# Mutations in a minibinder against acireductone dioxygenase

The target is a eukaryotic acireductone dioxygenase: MSVFEAWYMDEESGEDQRLPHKLSPNQPVSVQQLEHIGVFHWKLNADIYENDPELQKIREEKGYSFMDIITIHPDKLPDYQNKLKMFYEEHLHLDDEIRYILEGSSYFDVRDEGDRWIRIAVSKGDLITLPAGIYHRFTVDESNYTKAMRLFVGEPVWKAYNRPADDFDIRKEYVNSLGSS

The starting minibinder is: QQQEIEVLLFSDKLYDEQLGYYQRRREREKDTPEAANLDAQIAAFEEAGRKHPRGSGSIRIVIYLDV

The two are predicted to dock like this:
């Protein structure tokens, strides 16, 4: 079982997107560094996700009124290869992205203040939030399998805006927030 | 080929809010390819509502979408 960790990517590698892409030597990124750029993480017991009081409490406290659960796997997601390409295009959303990994594992890549890629490894039990306006992308790892709960405050807007998308007010707000922290 | 979506609803309030979302979106997107998937989501929710009395606690709904 993978542990939650993050690292700066080797962006010059032409290797498969599902590989780790660690630098040599590795440049780990701490939870505190992730929090500075607005990325937060919780560890929950995914074995009890169907009736988990801690998950219920988080949903109430954060206002996550919408949820669904999707499975990303070649046999379970129609048009899998095109969906993978779409997920890996660098983009932003106008709302926070909240994902709770119930099974399997995957990577979320985010840009830091210096516009470097940070790769974040998530697996069973990891709940992660990406702030509205952060440039990011998603990929499965070599397992080609992740089952994820998608959470949303209010009505979901699933629209992704591929970079460049700097003219959105939420993008400007996100960038400004980094200067004040 | 169908995509399986699961939804977990921990209260009547959450059920009402999410069903309402699908209904509002169905009206906004009535002339789009998404309308059929939204109909499937609404139908699954309405069936669950008929089968589970209010106050029943958590319910799990499984929805199959044609993509």
């Amino acid at each position: 079982m993978s542990v939650f960790e993050a690292w700066y990517m080797d962006e010059e590698s032409g290797e498969d997107q599902r590989l780790p892409h660690k630098l040599s030597p590795n440049q780990p990124v701490s939870v505190q560094q992730l929090e500075h750029i607005g990325v937060f993480h919780w560890k929950l017991n995914a074995d009890i996700y169907e009736n988990d009081p801690e998950l219920q409490k988080i949903r109430e406290e954060k206002g996550y009124s919408f949820m669904d659960i999707i499975t990303i796997h070649p046999d379970k997601l129609p048009d899998y290869q095109n969906k993978l390409k779409m997920f890996y295009e660098e983009h932003l959303h106008l709302d926070d992205e909240i994902r709770y990994i119930l099974e399997g594992s995957s990577y979320f890549d985010v840009r830091d203040e210096g516009d470097r890629w940070i790769r974040i490894a998530v697996s069973k039990g990891d709940l992660i939030t990406l702030p509205a306006g952060i440039y990011h992308r998603f990929t499965v790892d070599e397992s080609n399998y992740t089952k994820a709960m998608r959470l949303f405050v209010g009505e979901p807007v699933w629209k992704a805006y591929n970079r460049p998308a700097d003219d959105f007010d939420i993008r400007k707000e996100y960038v400004n927030s980094l200067g004040s922290s | 080929q169908q995509q399986e979506i699961e939804v977990l609803l921990f209260s009547d309030k959450l059920y009402d809010e999410q069903l309402g979302y699908y209904q509002r979106r169905r009206e906004r997107e009535k002339d789009t390819p998404e309308a059929a998937n939204l109909d499937a989501q609404i139908a699954a929710f309405e069936e669950a509502g008929r089968k589970h009395p209010r106050g029943s606690g958590s319910i799990r709904i499984v929805i199959y979408l044609d993509v």

All structures and binding effects described here are predicted by computation, not measured by experiment.

## Design 1: Ser3, Lys6 and Val8

With serine in place of Gln3, lysine in place of Glu6 and valine in place of Leu8, the binder is predicted to bind more weakly than its parent, the starting sequence. Ser3 only grazes the target, Lys6 trades a salt bridge with target Lys147 for one with Glu50, and Val8 loses target Tyr49, Met67 and Ile69. Any of these changes could contribute, and none is kept.

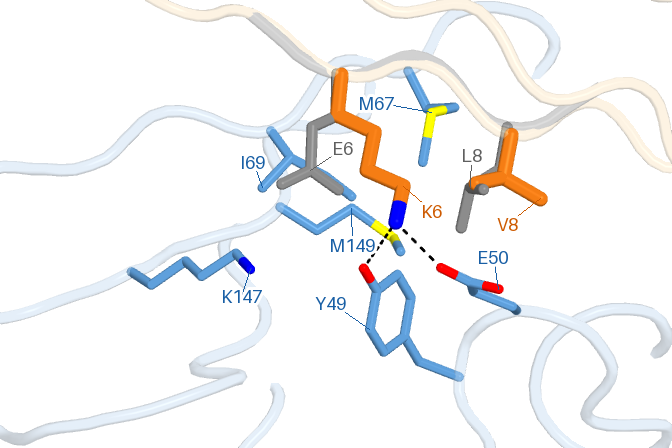
Lys6 and Val8 near target Tyr49, Glu50, Ile69 and Lys147, with old side chains gray, new ones orange and target residues blue. Only one of the repeated predictions is pictured each time, with dashes for its possible hydrogen bonds; the description keeps to bonds found in a majority of the models.

## Design 2: Asn18

With asparagine in place of Gln18, the modelled complex is far less stable. In the binder's helix, Gln18 rests against target Phe66 and hydrogen-bonds to the backbone of target Met67. The variant cannot be placed reliably, but its shorter side chain probably fails to reach that backbone. Gln18 stays.

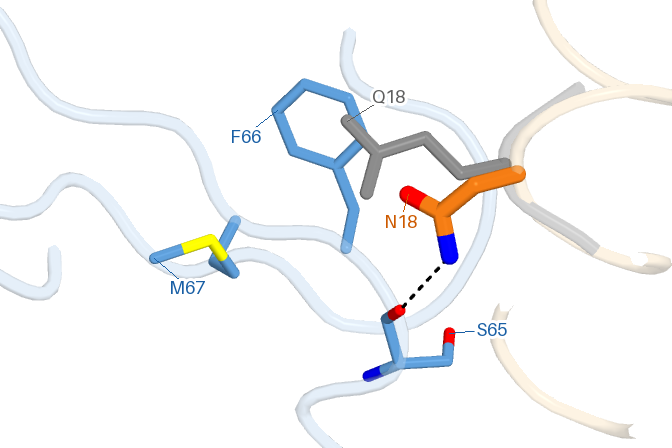
Asparagine in place of Gln18, near target Ser65, Phe66 and Met67.

## Design 3: Val5 and Tyr10

Valine in place of Ile5 and tyrosine in place of Phe10 are expected to strengthen the interface. Val5, in the binder's first strand, still touches target Asp68. In the following loop, Phe10 lies against target Leu55, Gln56 and Arg59, whereas Tyr10 meets target Glu50 and hydrogen-bonds to the backbone of Tyr49. That bond may help, although neither mutation is tested alone. This design becomes the parent sequence.

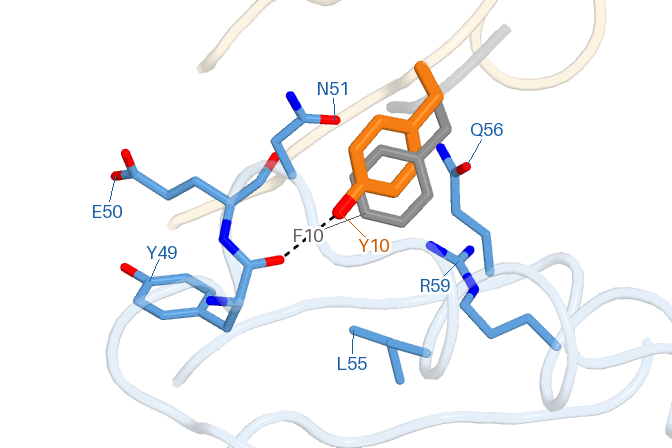
Tyrosine in place of Phe10, near target Tyr49, Glu50 and Gln56.

## Design 4: Lys8, Trp22 and Asn28

On this prediction, lysine in place of Leu8, tryptophan in place of Tyr22 and asparagine in place of Arg28 would make binding far weaker. In the parent, Leu8 touches target Glu50 and Met67, Tyr22 meets target Phe66, and Arg28 pairs with target Glu155. No dependable arrangement emerges, so burial of a charge, crowding and a lost salt bridge are only possible causes. The parent is retained.

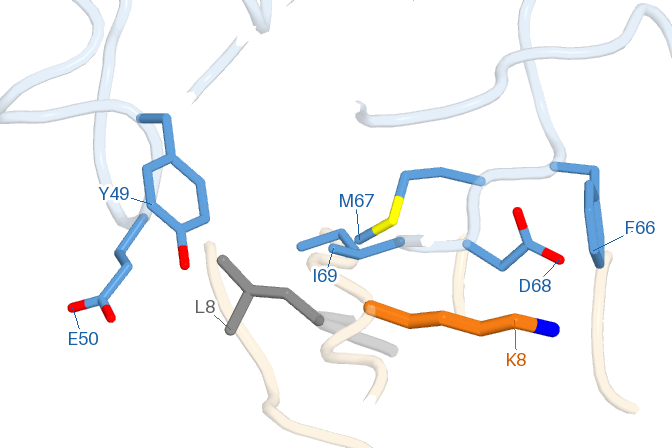
Lysine in place of Leu8, near target Tyr49, Glu50, Met67 and Ile69.

## Design 5: Phe21

Phenylalanine in place of Tyr21 gives stronger predicted binding than the parent sequence. This helix residue gives up a hydrogen bond to target Ser65, keeps its contacts with target Phe66, Gly154 and Glu155, and adds Pro156. The patch seems to suit a nonpolar ring, perhaps because a hydroxyl is costly to withdraw from water. Phe21 is carried forward.

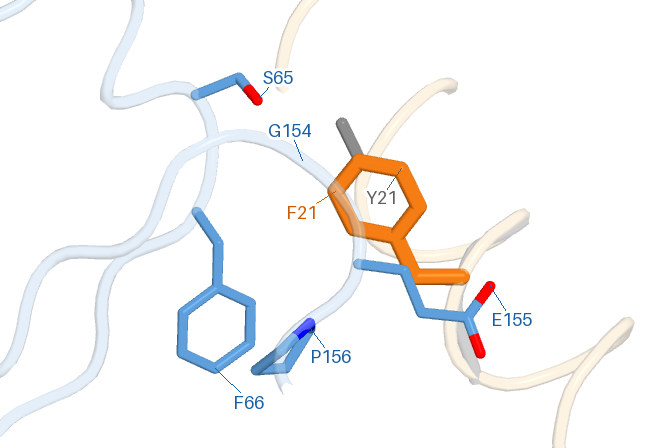
Phenylalanine in place of Tyr21, near target Ser65, Phe66 and Pro156.

## Design 6: Thr18 and Asp21

With threonine in place of Gln18 and aspartate in place of Phe21, the computed complex is much less stable. Both parent residues lean on target Phe66. The new geometry is uncertain, but threonine is probably too short to reach the backbone of target Met67, and aspartate puts a charge where a ring fits. Both are discarded.

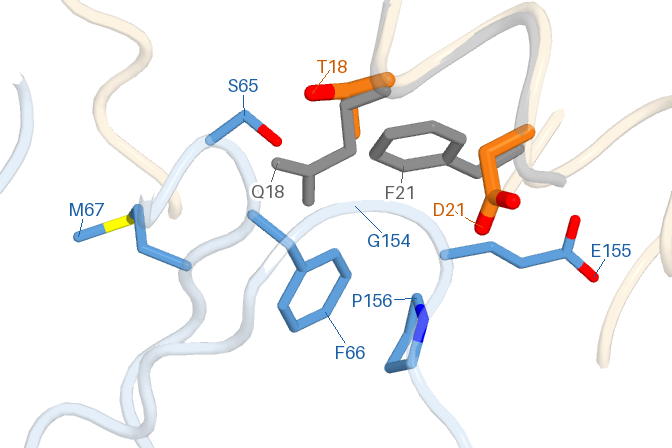
Thr18 and Asp21 laid onto the parent's pose, near target Phe66, Met67 and Glu155.

## Design 7: Asn10

Asparagine in place of Tyr10 is expected to leave the interface about as strong as before. Tyr10 bonds to the backbone of target Tyr49 and touches Glu50 and Gln56, while Asn10 merely brushes target Glu50. The ring's contacts therefore appear dispensable. The parent keeps Tyr10.

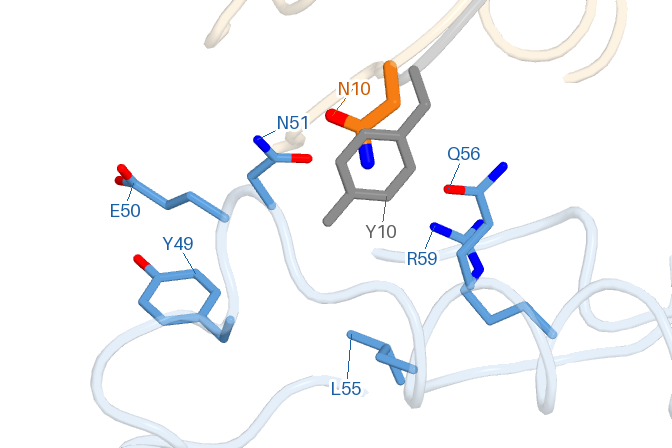
Asparagine in place of Tyr10, near target Tyr49, Glu50 and Gln56.

## Design 8: Val8

On this prediction, valine in place of Leu8 would weaken binding. Leucine reaches target Tyr49, Glu50, Met67 and Ile69, but valine reaches only Glu50. In this background, the shorter side chain seems to leave a largely hydrophobic patch underfilled. The parent keeps Leu8.

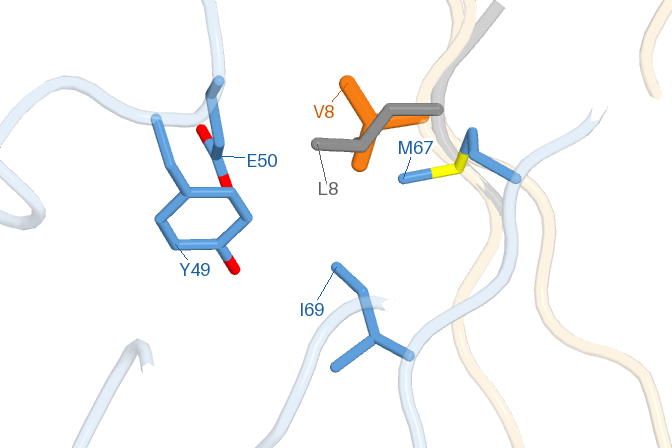
Valine in place of Leu8, near target Tyr49, Glu50, Met67 and Ile69.

## Design 9: Trp10

Tryptophan in place of Tyr10 gives weaker predicted binding than the parent sequence. The hydrogen bond moves from the backbone of target Tyr49 to that of Glu50, and the larger ring lies along the target helix at Leu55, Gln56 and Arg59. These contacts do not explain the loss. Tryptophan is not adopted.

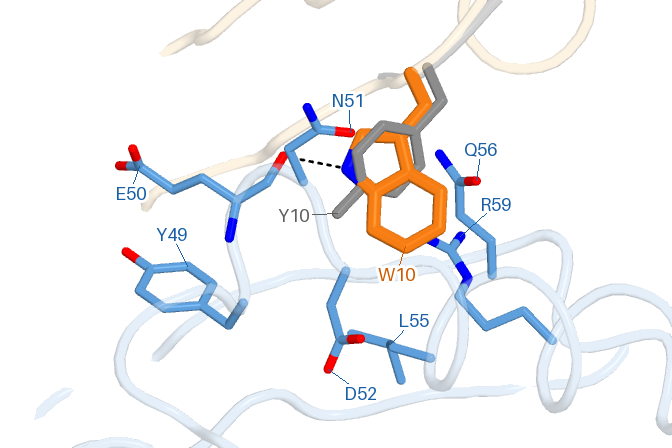
Tryptophan in place of Tyr10, near target Glu50, Leu55, Gln56 and Arg59.

## Design 10: Trp1, Tyr8 and Gly18

With tryptophan in place of Gln1, tyrosine in place of Leu8 and glycine in place of Gln18, the modelled complex is far less stable. The parent's Gln1 touches target Pro78, but the variant's contacts cannot be assigned. Glycine removes the side chain that bonds to target Met67 and may loosen the helix, while either new ring could crowd the interface. None is kept.

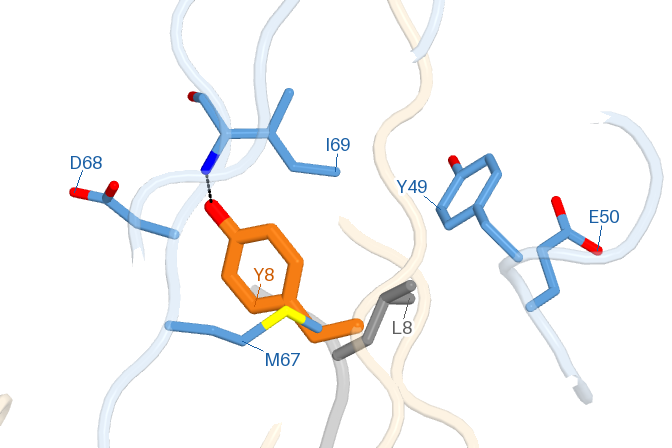
Tyrosine in place of Leu8, near target Tyr49, Met67 and Ile69.

## Design 11: Ile7 and Lys8

Isoleucine in place of Val7 and lysine in place of Leu8 are expected to weaken the interface greatly. The parent's Val7 lies against target Asp68, whereas the variant finds no convincing placement. As in design 4, lysine may be ill suited to the nonpolar surface around target Met67, though neither design isolates it. The parent stands.

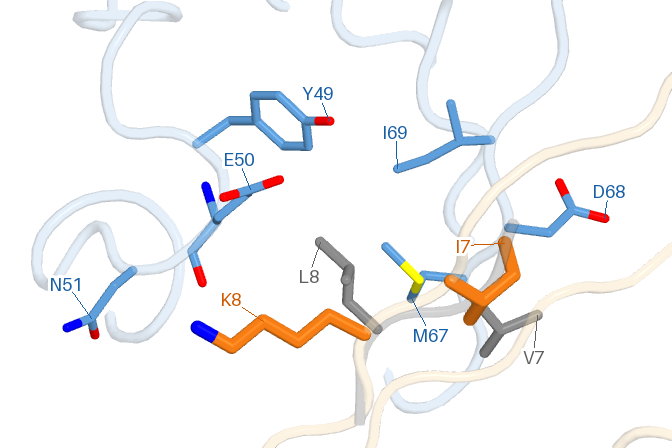
Ile7 and Lys8 laid onto the parent's pose, near target Met67, Asp68 and Ile69.

## Design 12: Ile5, Val8 and Ala65

On this prediction, isoleucine in place of Val5, valine in place of Leu8 and alanine in place of Leu65 would leave binding about the same. Ile5 adds a contact with target Ile70, and Val8 retains target Glu50 and Met67. Position 65, in the binder's second strand, has no lasting target contact before or after. One or both companions apparently offset the cost of Val8. The parent is unchanged.

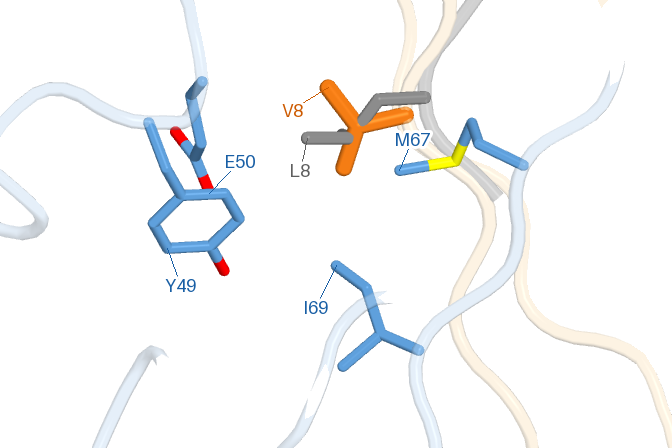
Valine in place of Leu8, near target Tyr49, Glu50, Met67 and Ile69.

## Design 13: Val6, Tyr17 and Leu22

Valine in place of Glu6, tyrosine in place of Glu17 and leucine in place of Tyr22 give far weaker predicted binding than the parent sequence. Val6 loses the backbone-to-backbone hydrogen bond with target Ile69, and Leu22 loses target Phe66. Position 17 skims target Ser65 either way. Poorer strand pairing and lost aromatic packing are both plausible causes, and all three mutations are dropped.

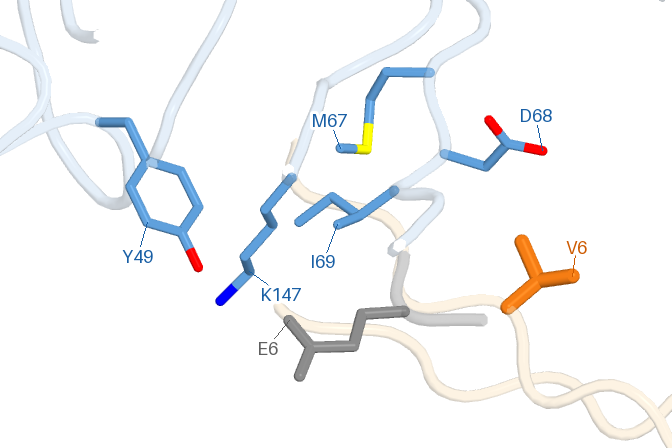
Valine in place of Glu6, near target Met67, Asp68 and Ile69.

## Design 14: Phe1 and Val24

With phenylalanine in place of Gln1 and valine in place of Arg24, the computed complex is much less stable. In the parent, Gln1 touches target Pro78 and Arg24 scarcely reaches target Glu155. Such modest contacts do not account for the loss, and the variant yields no trustworthy structure of the complex. Neither mutation is kept.

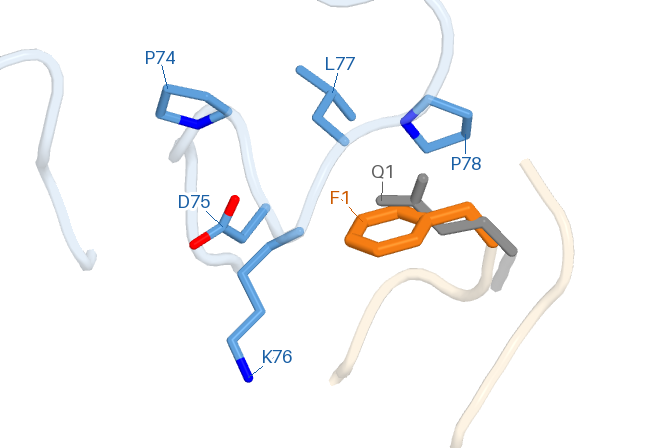
Phenylalanine in place of Gln1, near target Lys76, Leu77 and Pro78.

## Design 15: Gln4, Gln6 and Val21

Glutamine in place of both Glu4 and Glu6, with valine in place of Phe21, is expected to make the interface far weaker. Position 4 loses its marginal contacts, Gln6 still bonds to target Ile69, and Val21 misses target Phe66 and Pro156. The binder shifts, and its Val5 and Val7 leave target Asp68. Loss of the ring may contribute, but the effects cannot be separated. The parent is retained.

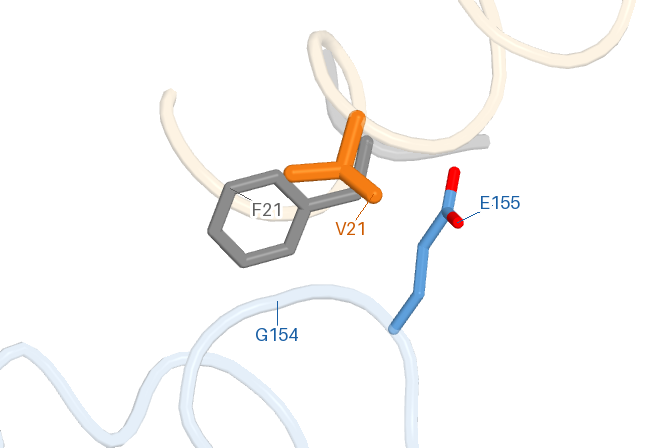
Valine in place of Phe21, near target Gly154 and Glu155, with the parent laid onto the new pose.

## Design 16: Val8, Asn10 and Ala65

On this prediction, valine in place of Leu8, asparagine in place of Tyr10 and alanine in place of Leu65 would strengthen binding. Val8 keeps target Tyr49 and Glu50 but loses Met67 and Ile69, while the binder's Leu9 picks up Met67. Asn10 bonds to the target backbone at Glu50 instead of Tyr49, and Ala65 makes no steady contact.

Alone, Val8 is unfavorable and Asn10 neutral, so the gain may reflect a joint adjustment of strand and loop or an indirect effect of Ala65. All three are carried forward.

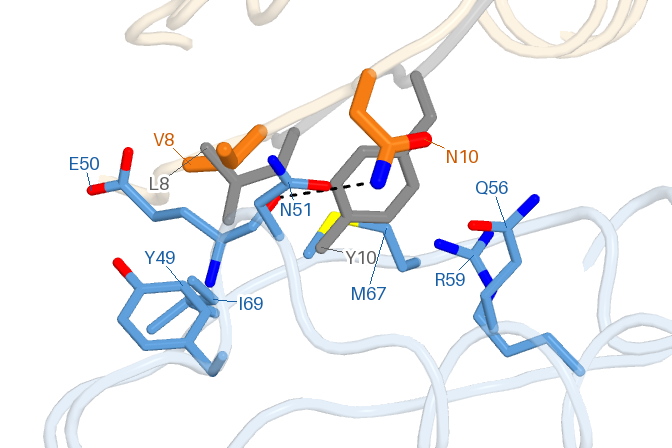
Val8 and Asn10 near target Tyr49, Glu50, Met67 and Ile69.

## Val5, Val8, Asn10, Phe21 and Ala65 together

Design 16 is the best overall, with far stronger predicted binding than the start and a confidently modelled interface.

Its sequence is: QQQEVEVVLNSDKLYDEQLGFYQRRREREKDTPEAANLDAQIAAFEEAGRKHPRGSGSIRIVIYADV

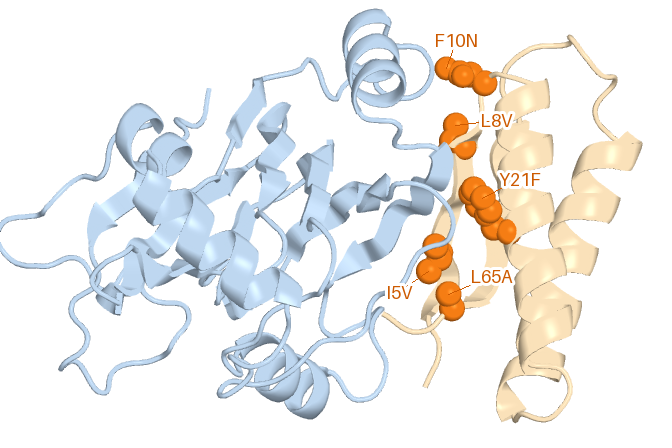
The whole complex, with the target pale blue, the binder pale orange and side chains that differ from the start as orange spheres.

The predictions favor a binder strand running along target Met67 to Ile69, with valines 5 and 7 against target Asp68 and the backbone of Glu6 bonded to target Ile69. Binder position 8 suits an aliphatic side chain: leucine, or valine when accompanied by Asn10 and Ala65. Position 10 accepts tyrosine or asparagine, either of which can bond to the target backbone, and does less well with tryptophan.

On the binder's helix, the predictions favor Gln18 reaching the backbone of target Met67 and a nonpolar aromatic ring at position 21 against target Phe66. The best design also retains Tyr22 beside that residue, and salt bridges from Arg28 and Arg60 to target Glu155 and Glu50, respectively.

The clearest change to avoid is shortening Gln18. Lysine or tyrosine at binder position 8, small side chains at 21, aromatic rings at 1 and replacements of Glu6 or Tyr22 are also disfavored, although that evidence comes only from combined mutations.